# Substitutions in a minibinder against a Planococcaceae competence protein

The target is a competence protein from Planococcaceae, or possibly one domain of it.

Target sequence: MELDKHLVLWSLDKRSIYAVAGWYIKPFRSIILTSDGPIYSELKPSEVMQLFCVLHGASYKGREEATRILSNFRFNKKVPVMIASPDVAAFPTCSPSHLDCVWIFNQPMSFVEISETRTLIVFGDGQKLEVSVSVSLLEKQCSRMYSVIGYQMKQK

Starting binder sequence: MKYKLEDILKFLGSSPEAAKNNFMGPEYTTVESRAKWWKEQQTEEELREIAEDYKEQYEEWLEKQ

Modelled complex:
């Protein structure tokens, strides 16, 4: 059972990952939006992020700390993380410890304002994801994510 | 630790991202209607596990109630 969940996550390396979010319809606890459509997991979103990070050589917590240090402590809360340098990075829409957190990956995307507190994310292939945060927040987090990618590339 | 189930359901219903991501449809627009959805989807034990998983957020939410 546990190993089967890890094997499913390994297969995700072969496709573009767009987002990881909560999905509480039994037996699932998360949804992973990919270029091949949604994948549902029995793991919680934080567990999906942790395993994805570990499969690429370091824990989620280690990557969170790396972002803080490499940004010279300019990024301390809701920090983006580098998962597989330089190709895979993600940012959270709110505290990663919150039920509401949605992880957005570094894929081609545009933001369409629904309201001051709601945004539709449109990915390059036309798939869509509505999130309960402003365009301004998403633009800020996305900018921080690309800064993290840049910091990691300089360390090579 | 023994959280009241009513409080857990209100906490979960106050989270529009989880409800939206679970494809609830237009009738789930209020805290109360989302709480009802959660009660229908999960057992009491499962709801307590979810609250424990997000304990810091839940306890902070409780203090504001």
């Amino acid at each position: 059972m546990e190993l089967d969940k890890h094997l499913v996550l390994w297969s995700l390396d072969k496709r573009s990952i767009y987002a990881v979010a909560g999905w509480y319809i039994k037996p699932f606890r998360s949804i992973i939006l990919t270029s091949d459509g949604p994948i549902y997991s029995e793991l919680k979103p934080s567990e999906v992020m942790q395993l994805f990070c570990v499969l690429h050589g370091a824990s989620y917590k280690g990557r969170e700390e790396a972002t803080r240090i490499l940004s010279n402590f300019r990024f301390n809360k809701k920090v983006p993380v580098m998962i597989a340098s330089p190709d895979v990075a993600a940012f959270p829409t709110c505290s990663p410890s919150h039920l509401d957190c949605v992880w957005i990956f570094n894929q081609p995307m545009s933001f369409v304002e629904i309201s001051e507190t709601r945004t539709l994310i449109v990915f390059g292939d036309g798939q869509k994801l509505e999130v309960s945060v402003s365009v301004s927040l998403l633009e800020k987090q996305c900018s921080r994510m690309y800064s993290v990618i840049g910091y990691q590339m300089k360390q090579k | 630790m023994k959280y009241k189930l009513e409080d857990i359901l209100k906490f979960l219903g106050s989270s529009p991202e989880a409800a939206k991501n679970n494809f609830m449809g237009p009738e789930y627009t209020t805290v109360e209607s989302r709480a009802k959805w959660w009660k229908e989807q999960q057992t009491e034990e499962e709801l307590r596990e979810i609250a424990e998983d997000y304990k810091e957020q839940y306890e902070e939410w409780l203090e504001k109630q």

All structures and outcomes here are computed, so each verdict describes a predicted interface that no experiment has tested.

## Around the target's Asp100, Ser132 and Tyr24

The first mutant has aspartate in place of the binder's Ser15, and the predicted effect is neutral. This loop serine rests against the target's Leu99 and hydrogen bonds to its Asp100. Aspartate keeps the leucine contact but trades the bond for an encounter between like charges. Nearby, the target's Ser132 loses a backbone hydrogen bond to the binder's Glu17 and gains one from Ala18, which may partly compensate. The starting design remains the parent sequence, the best so far and the basis of the next mutant.

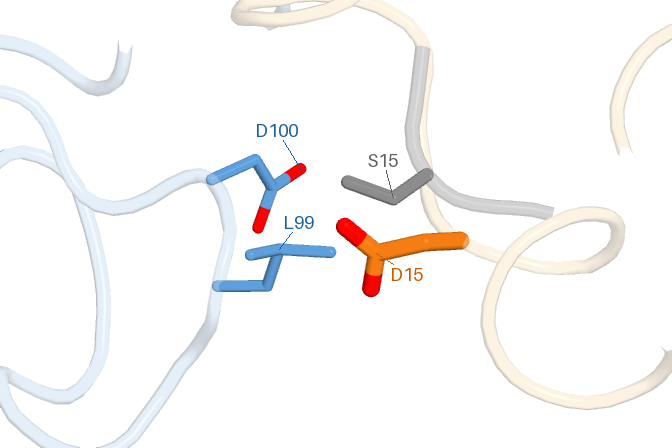
Aspartate in place of the binder's Ser15, beside the target's Leu99 and Asp100, with the old side chain gray, the new one orange and target residues blue. Each close-up shows one of several predicted models, with close polar atoms joined by dashes; only those that persist from model to model count as bonds in the text.

With phenylalanine in place of Trp38, in the binder's helix 3, the predicted effect is negative. Both rings lie against the target's Tyr24, so the contact pattern does not explain the difference. The larger indole may simply cover the tyrosine better. Tryptophan stays.

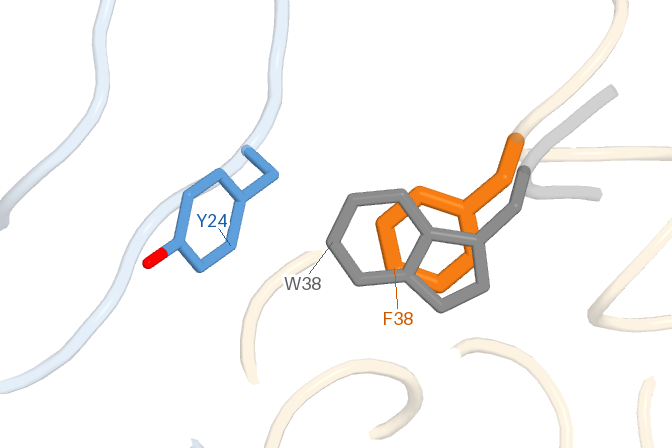
Phenylalanine in place of the binder's Trp38, with the target's Tyr24.

Glutamine in place of Glu17, in helix 2, has a large positive predicted effect. The glutamate touches the target's Asp100, Val131 and Ser132 and hydrogen bonds to the Ser132 backbone. Glutamine keeps all of this, reaches Val102, and adds hydrogen bonds to the Glu130 backbone and the Ser132 side chain. The binder's Lys20 also forms a salt bridge with Glu130, although it comes near the like-charged Arg118, and the binder's Glu49 loses its bridge to the target's Arg29.

The likely explanation is that the amide preserves the reach of glutamate, removes a negative charge from an acidic neighbourhood, and can donate hydrogen bonds to backbone carbonyls. This mutant becomes the parent sequence.

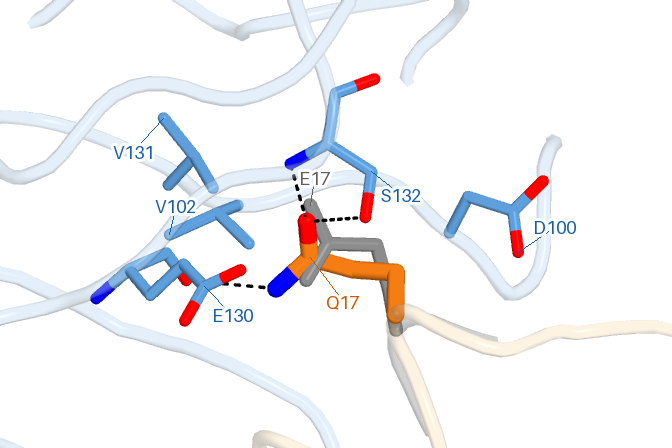
Glutamine in place of the binder's Glu17, among the target's Asp100, Val102, Glu130, Val131 and Ser132.

For histidine in place of Gln17, the predicted effect is negative. Of the glutamine's target partners, only Ser132 remains in contact, and the hydrogen bonds disappear. The binder's Lys20 also loses its salt bridge to the target's Glu130. A rigid ring presumably cannot position its polar atoms as the flexible amide does, so the parent sequence keeps glutamine.

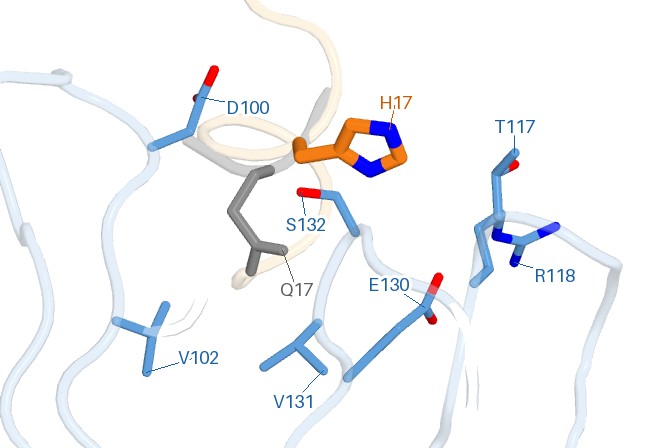
Histidine in place of the binder's Gln17, with target residues including Asp100, Val102, Glu130, Val131 and Ser132.

The next mutant carries phenylalanine in place of Leu12, in helix 1, and its predicted effect is negative. Leucine only grazes the target's Leu99, whereas phenylalanine makes full contact with it. That closer hydrophobic contact does not account for the outcome, though the ring might fit poorly within the binder itself. Leucine is retained.

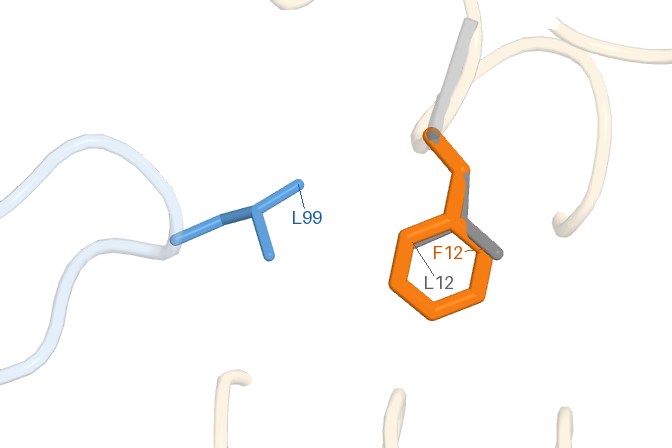
Phenylalanine in place of the binder's Leu12, next to the target's Leu99.

A negative effect is predicted for aspartate in place of Gln17. The shorter side chain still hydrogen bonds to the target's Ser132, but it misses Val102 and the Glu130 backbone and puts a negative charge close to Asp100. The binder's Lys20 loses its salt bridge, and Asn22 loses its hold on the target's Trp23 and Tyr24. Taken with glutamate and histidine, this suggests that the site favors length, flexibility and neutrality together. Gln17 stays.

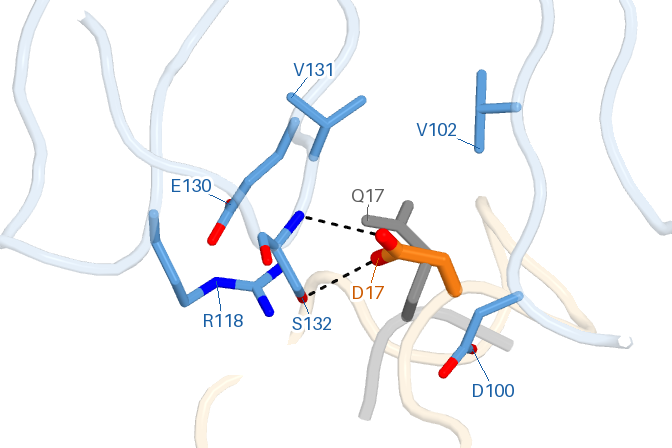
Aspartate in place of the binder's Gln17, with target residues including Asp100, Val102, Glu130 and Ser132.

When the binder has glutamate in place of Ser15, the predicted effect is strongly negative. The serine's hydrogen bond to the target's Asp100 is lost, and the new acidic side chain lies against both Leu99 and Asp100. New bonds to Asp100 from the backbone of the binder's Gln17 and Ala18 do not make up for it.

Charge alone is an incomplete explanation, since aspartate was tolerated here. The longer glutamate may press its charge harder against Asp100, although the two acids were tested in different parent sequences. Serine is kept.

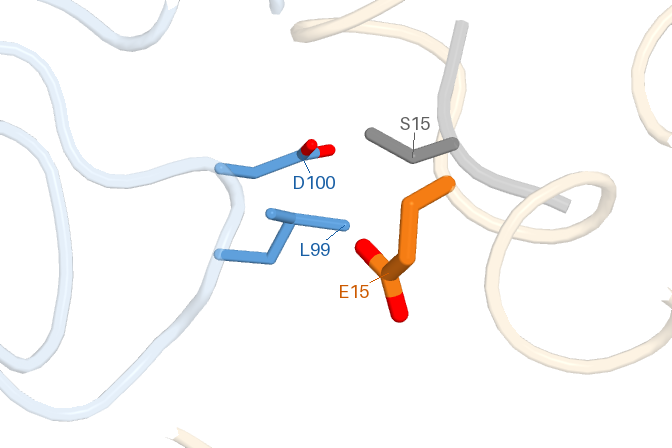
Glutamate in place of the binder's Ser15, beside the target's Leu99 and Asp100.

## Helix 4 and the loop leading into it

Glutamate in place of Gln57, in the binder's helix 4, has a large negative predicted effect. Both residues lie against the target's His98 and hydrogen bond to the Leu99 backbone, so the contacts offer no direct explanation. One possibility is that a carboxylate is costly to shield from water here, particularly beside a loop that also carries Asp100. The parent sequence is unchanged.

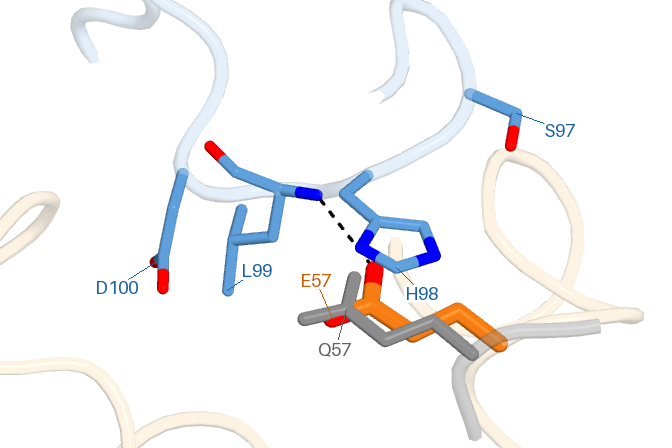
Glutamate in place of the binder's Gln57, against the target's Ser97, His98, Leu99 and Asp100.

The mutant with tyrosine in place of Gln42 shows a negative predicted effect. From the loop before helix 4, this glutamine hydrogen bonds to the target's Arg29 and to the backbone of Tyr24. Tyrosine keeps the backbone bond and settles against Tyr24 and Lys26, but gives up Arg29, while the binder's Tyr54 loses contact with the target's Ser97. The added packing seems to be worth less than the interactions it replaces, and glutamine remains.

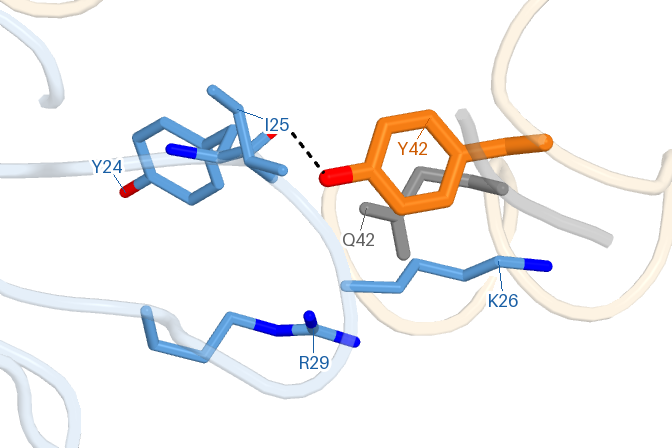
Tyrosine in place of the binder's Gln42, with the target's Tyr24, Ile25, Lys26 and Arg29.

With phenylalanine in place of Gln57, the effect is predicted to be strongly negative. The ring still touches the target's His98 but cannot hydrogen bond to the Leu99 backbone. Since glutamate keeps that bond and also fares badly, the position appears to need a side chain that both hydrogen bonds and carries no charge. Gln57 meets both conditions and is retained.

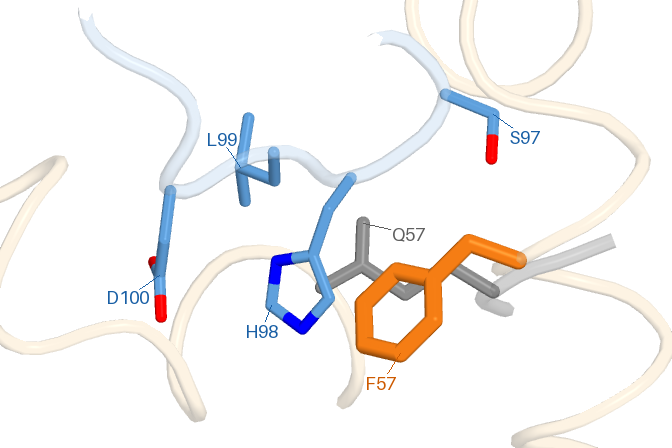
Phenylalanine in place of the binder's Gln57, against the target's Ser97, His98, Leu99 and Asp100.

The predicted effect of arginine in place of Gln42 is negative. Arginine hydrogen bonds to the backbone of the target's Tyr24 and Phe28 and rests on Lys26, but, like tyrosine, it drops the bond to Arg29. That shared loss may explain both results, and arginine also brings positive charge to a basic patch. The parent sequence keeps Gln42.

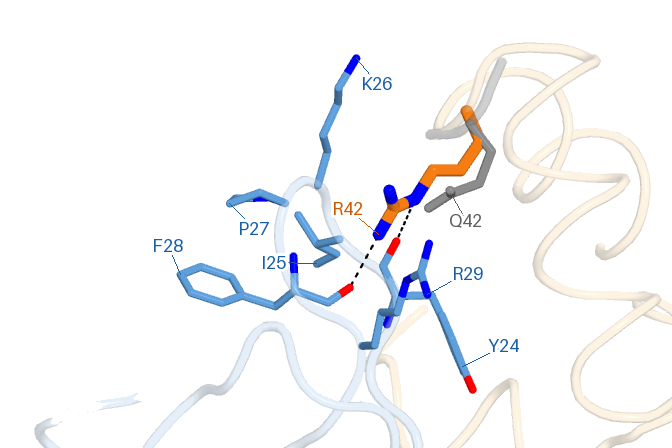
Arginine in place of the binder's Gln42, with target residues including Tyr24, Lys26, Phe28 and Arg29.

For phenylalanine in place of Tyr54, in helix 4, the predicted effect is positive. The tyrosine lies against the target's Ser97, His98 and Leu99 and hydrogen bonds to Tyr24. Phenylalanine preserves all three packing contacts and loses only the bond. Perhaps the hydroxyl costs more to withdraw from water than its hydrogen bond repays, leaving the ring to do the useful work. The new parent sequence carries both Gln17 and Phe54.

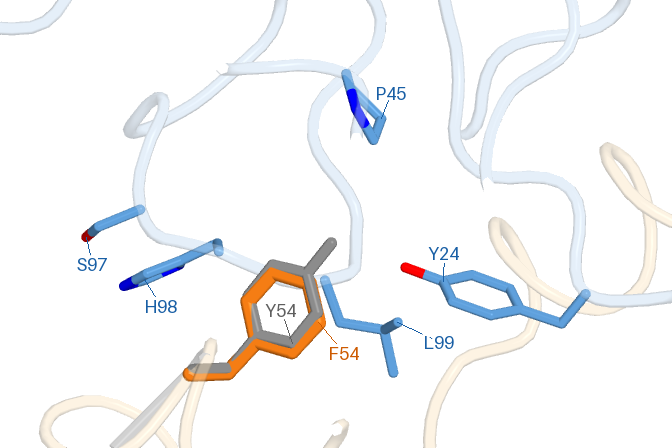
Phenylalanine in place of the binder's Tyr54, among the target's Tyr24, Pro45, Ser97, His98 and Leu99.

## Helix 2 and the side chains near the target's Tyr24 and Leu99

A large negative effect is predicted for phenylalanine in place of Ala19, in the binder's helix 2. Neither residue makes a lasting contact with the target, yet the interface shifts. The binder's Trp37 leaves the target's Tyr24 and Gln42 loses its bond to Arg29, while new contacts appear, including a salt bridge from the binder's Glu27 to the target's Arg118. The bulky ring probably acts indirectly, by disturbing how the binder's helices sit together. Alanine stays.

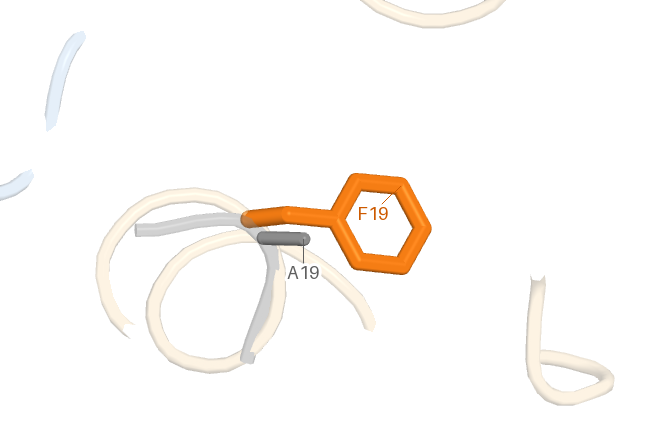
Phenylalanine in place of the binder's Ala19, with no target residue near enough to be drawn.

Histidine in place of Gln17, now alongside Phe54, has a negative predicted effect. It merely brushes the target's Leu99, Asp100, Glu130 and Ser132, without the glutamine's hydrogen bonds. The salt bridge from the binder's Lys20 to Glu130 is lost once more, suggesting that Gln17 helps position its neighbours as well as making its own contacts. Glutamine is kept.

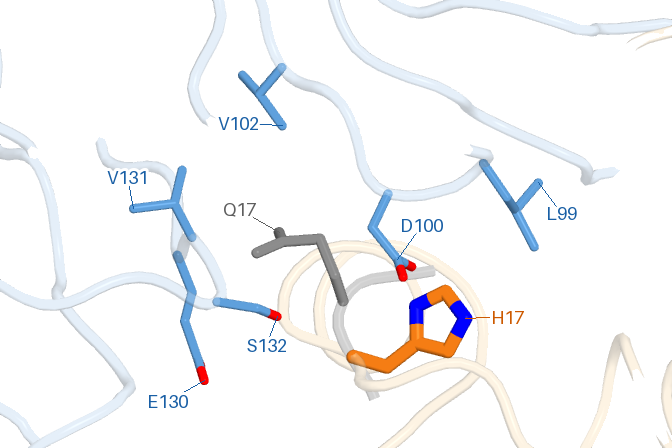
Histidine in place of the binder's Gln17, with the target's Leu99, Asp100, Val102, Glu130, Val131 and Ser132.

In the current parent sequence, phenylalanine in place of Trp38 has a strongly negative predicted effect. The smaller ring still meets the target's Tyr24, and the binder's Phe11 gains a contact with Leu99, so no lost partner explains the decline. The same direction in two backgrounds supports the inference that the size or shape of the indole matters. Trp38 remains.

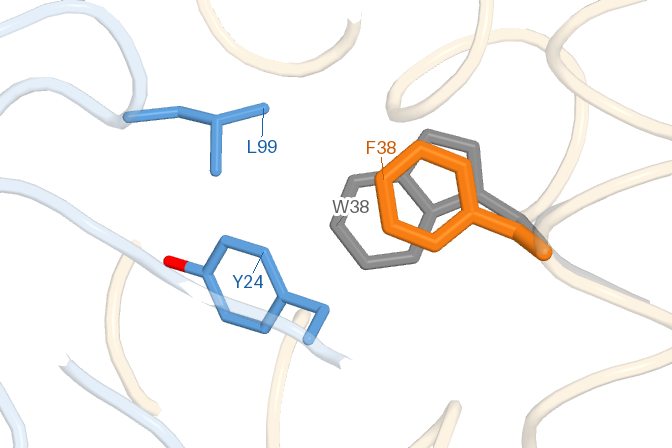
Phenylalanine in place of the binder's Trp38, with the target's Tyr24 and Leu99.

With valine in place of Ile50, in helix 4, the predicted effect is negative. Isoleucine touches both Tyr24 and Arg29 of the target, whereas valine, one carbon smaller, reaches only Tyr24. The binder's Trp37 also loses contact with that tyrosine. The extra carbon appears to complete the packing around Tyr24, and isoleucine is retained.

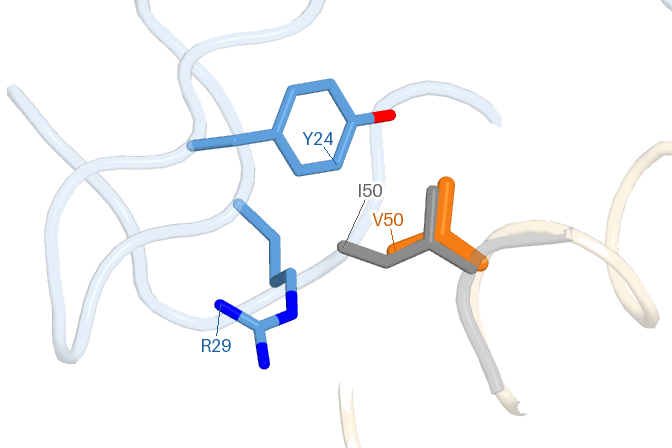
Valine in place of the binder's Ile50, beside the target's Tyr24 and Arg29.

Arginine in place of Leu12 produces a large negative predicted effect. Leucine skims the target's Leu99, and arginine makes only glancing contact with Leu99 and Tyr24. Elsewhere, despite some new contacts, the binder's Ala18 separates from Leu99, Trp37 from Tyr24 and Gln42 from Arg29. As phenylalanine is also unfavorable, leucine may suit this position mainly by fitting the binder's own structure, which a larger or charged side chain could unsettle. Leucine stays.

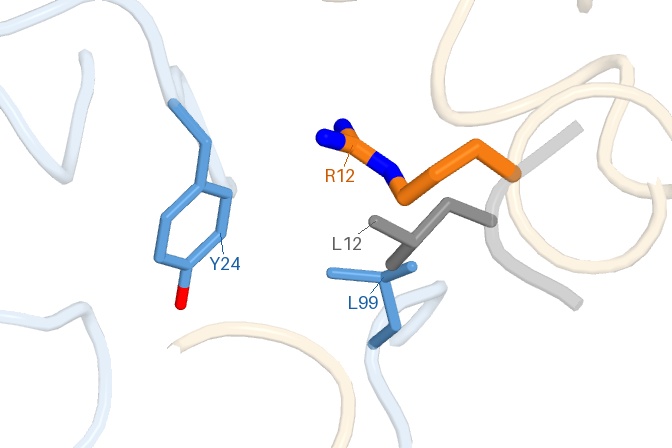
Arginine in place of the binder's Leu12, near the target's Tyr24 and Leu99.

## The interface as a whole

The best design carries glutamine in place of Glu17 and phenylalanine in place of Tyr54. Its interface is confidently modelled, and the predicted effect relative to the starting design is strongly positive.

Final binder sequence: MKYKLEDILKFLGSSPQAAKNNFMGPEYTTVESRAKWWKEQQTEEELREIAEDFKEQYEEWLEKQ

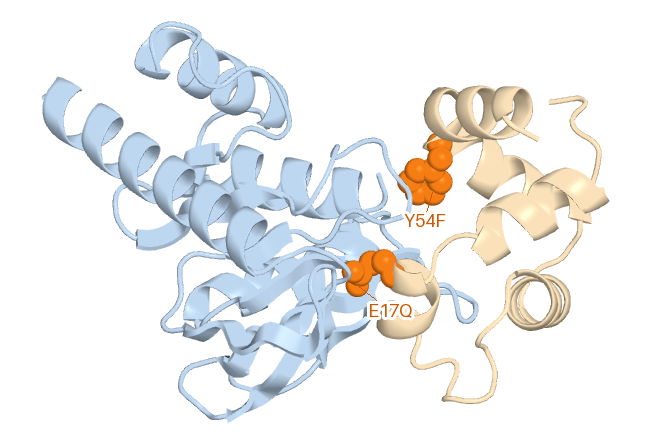
The final complex, with the target pale blue, the binder pale orange and the side chains that differ from the start as orange spheres.

Around the target's Tyr24, the predictions favor ample hydrophobic side chains, with tryptophan at binder position 38 and isoleucine at 50, joined by Trp37. The target's loop from Ser97 to Leu99 favors an unadorned aromatic ring at binder position 54. The model also includes salt bridges from the binder's Lys20, Glu46 and Asp53 to the target's Glu130, Lys26 and Lys44, respectively, although no substitution tests them directly.

At the polar sites, the predictions favor neutral amides. The binder's Gln17 bonds to the backbone of the target's Glu130 and Ser132, Gln42 links the Tyr24 backbone with Arg29, and Gln57 bonds to the Leu99 backbone. Position 15 is best kept small, as with the serine that bonds to the target's Asp100.

The predictions disfavor acids at binder positions 17 and 57, glutamate at 15, rings or arginine replacing the glutamines where tested, and smaller side chains against the target's Tyr24. They also argue against enlarging the binder's Leu12 or Ala19, even though these residues have little or no contact with the target.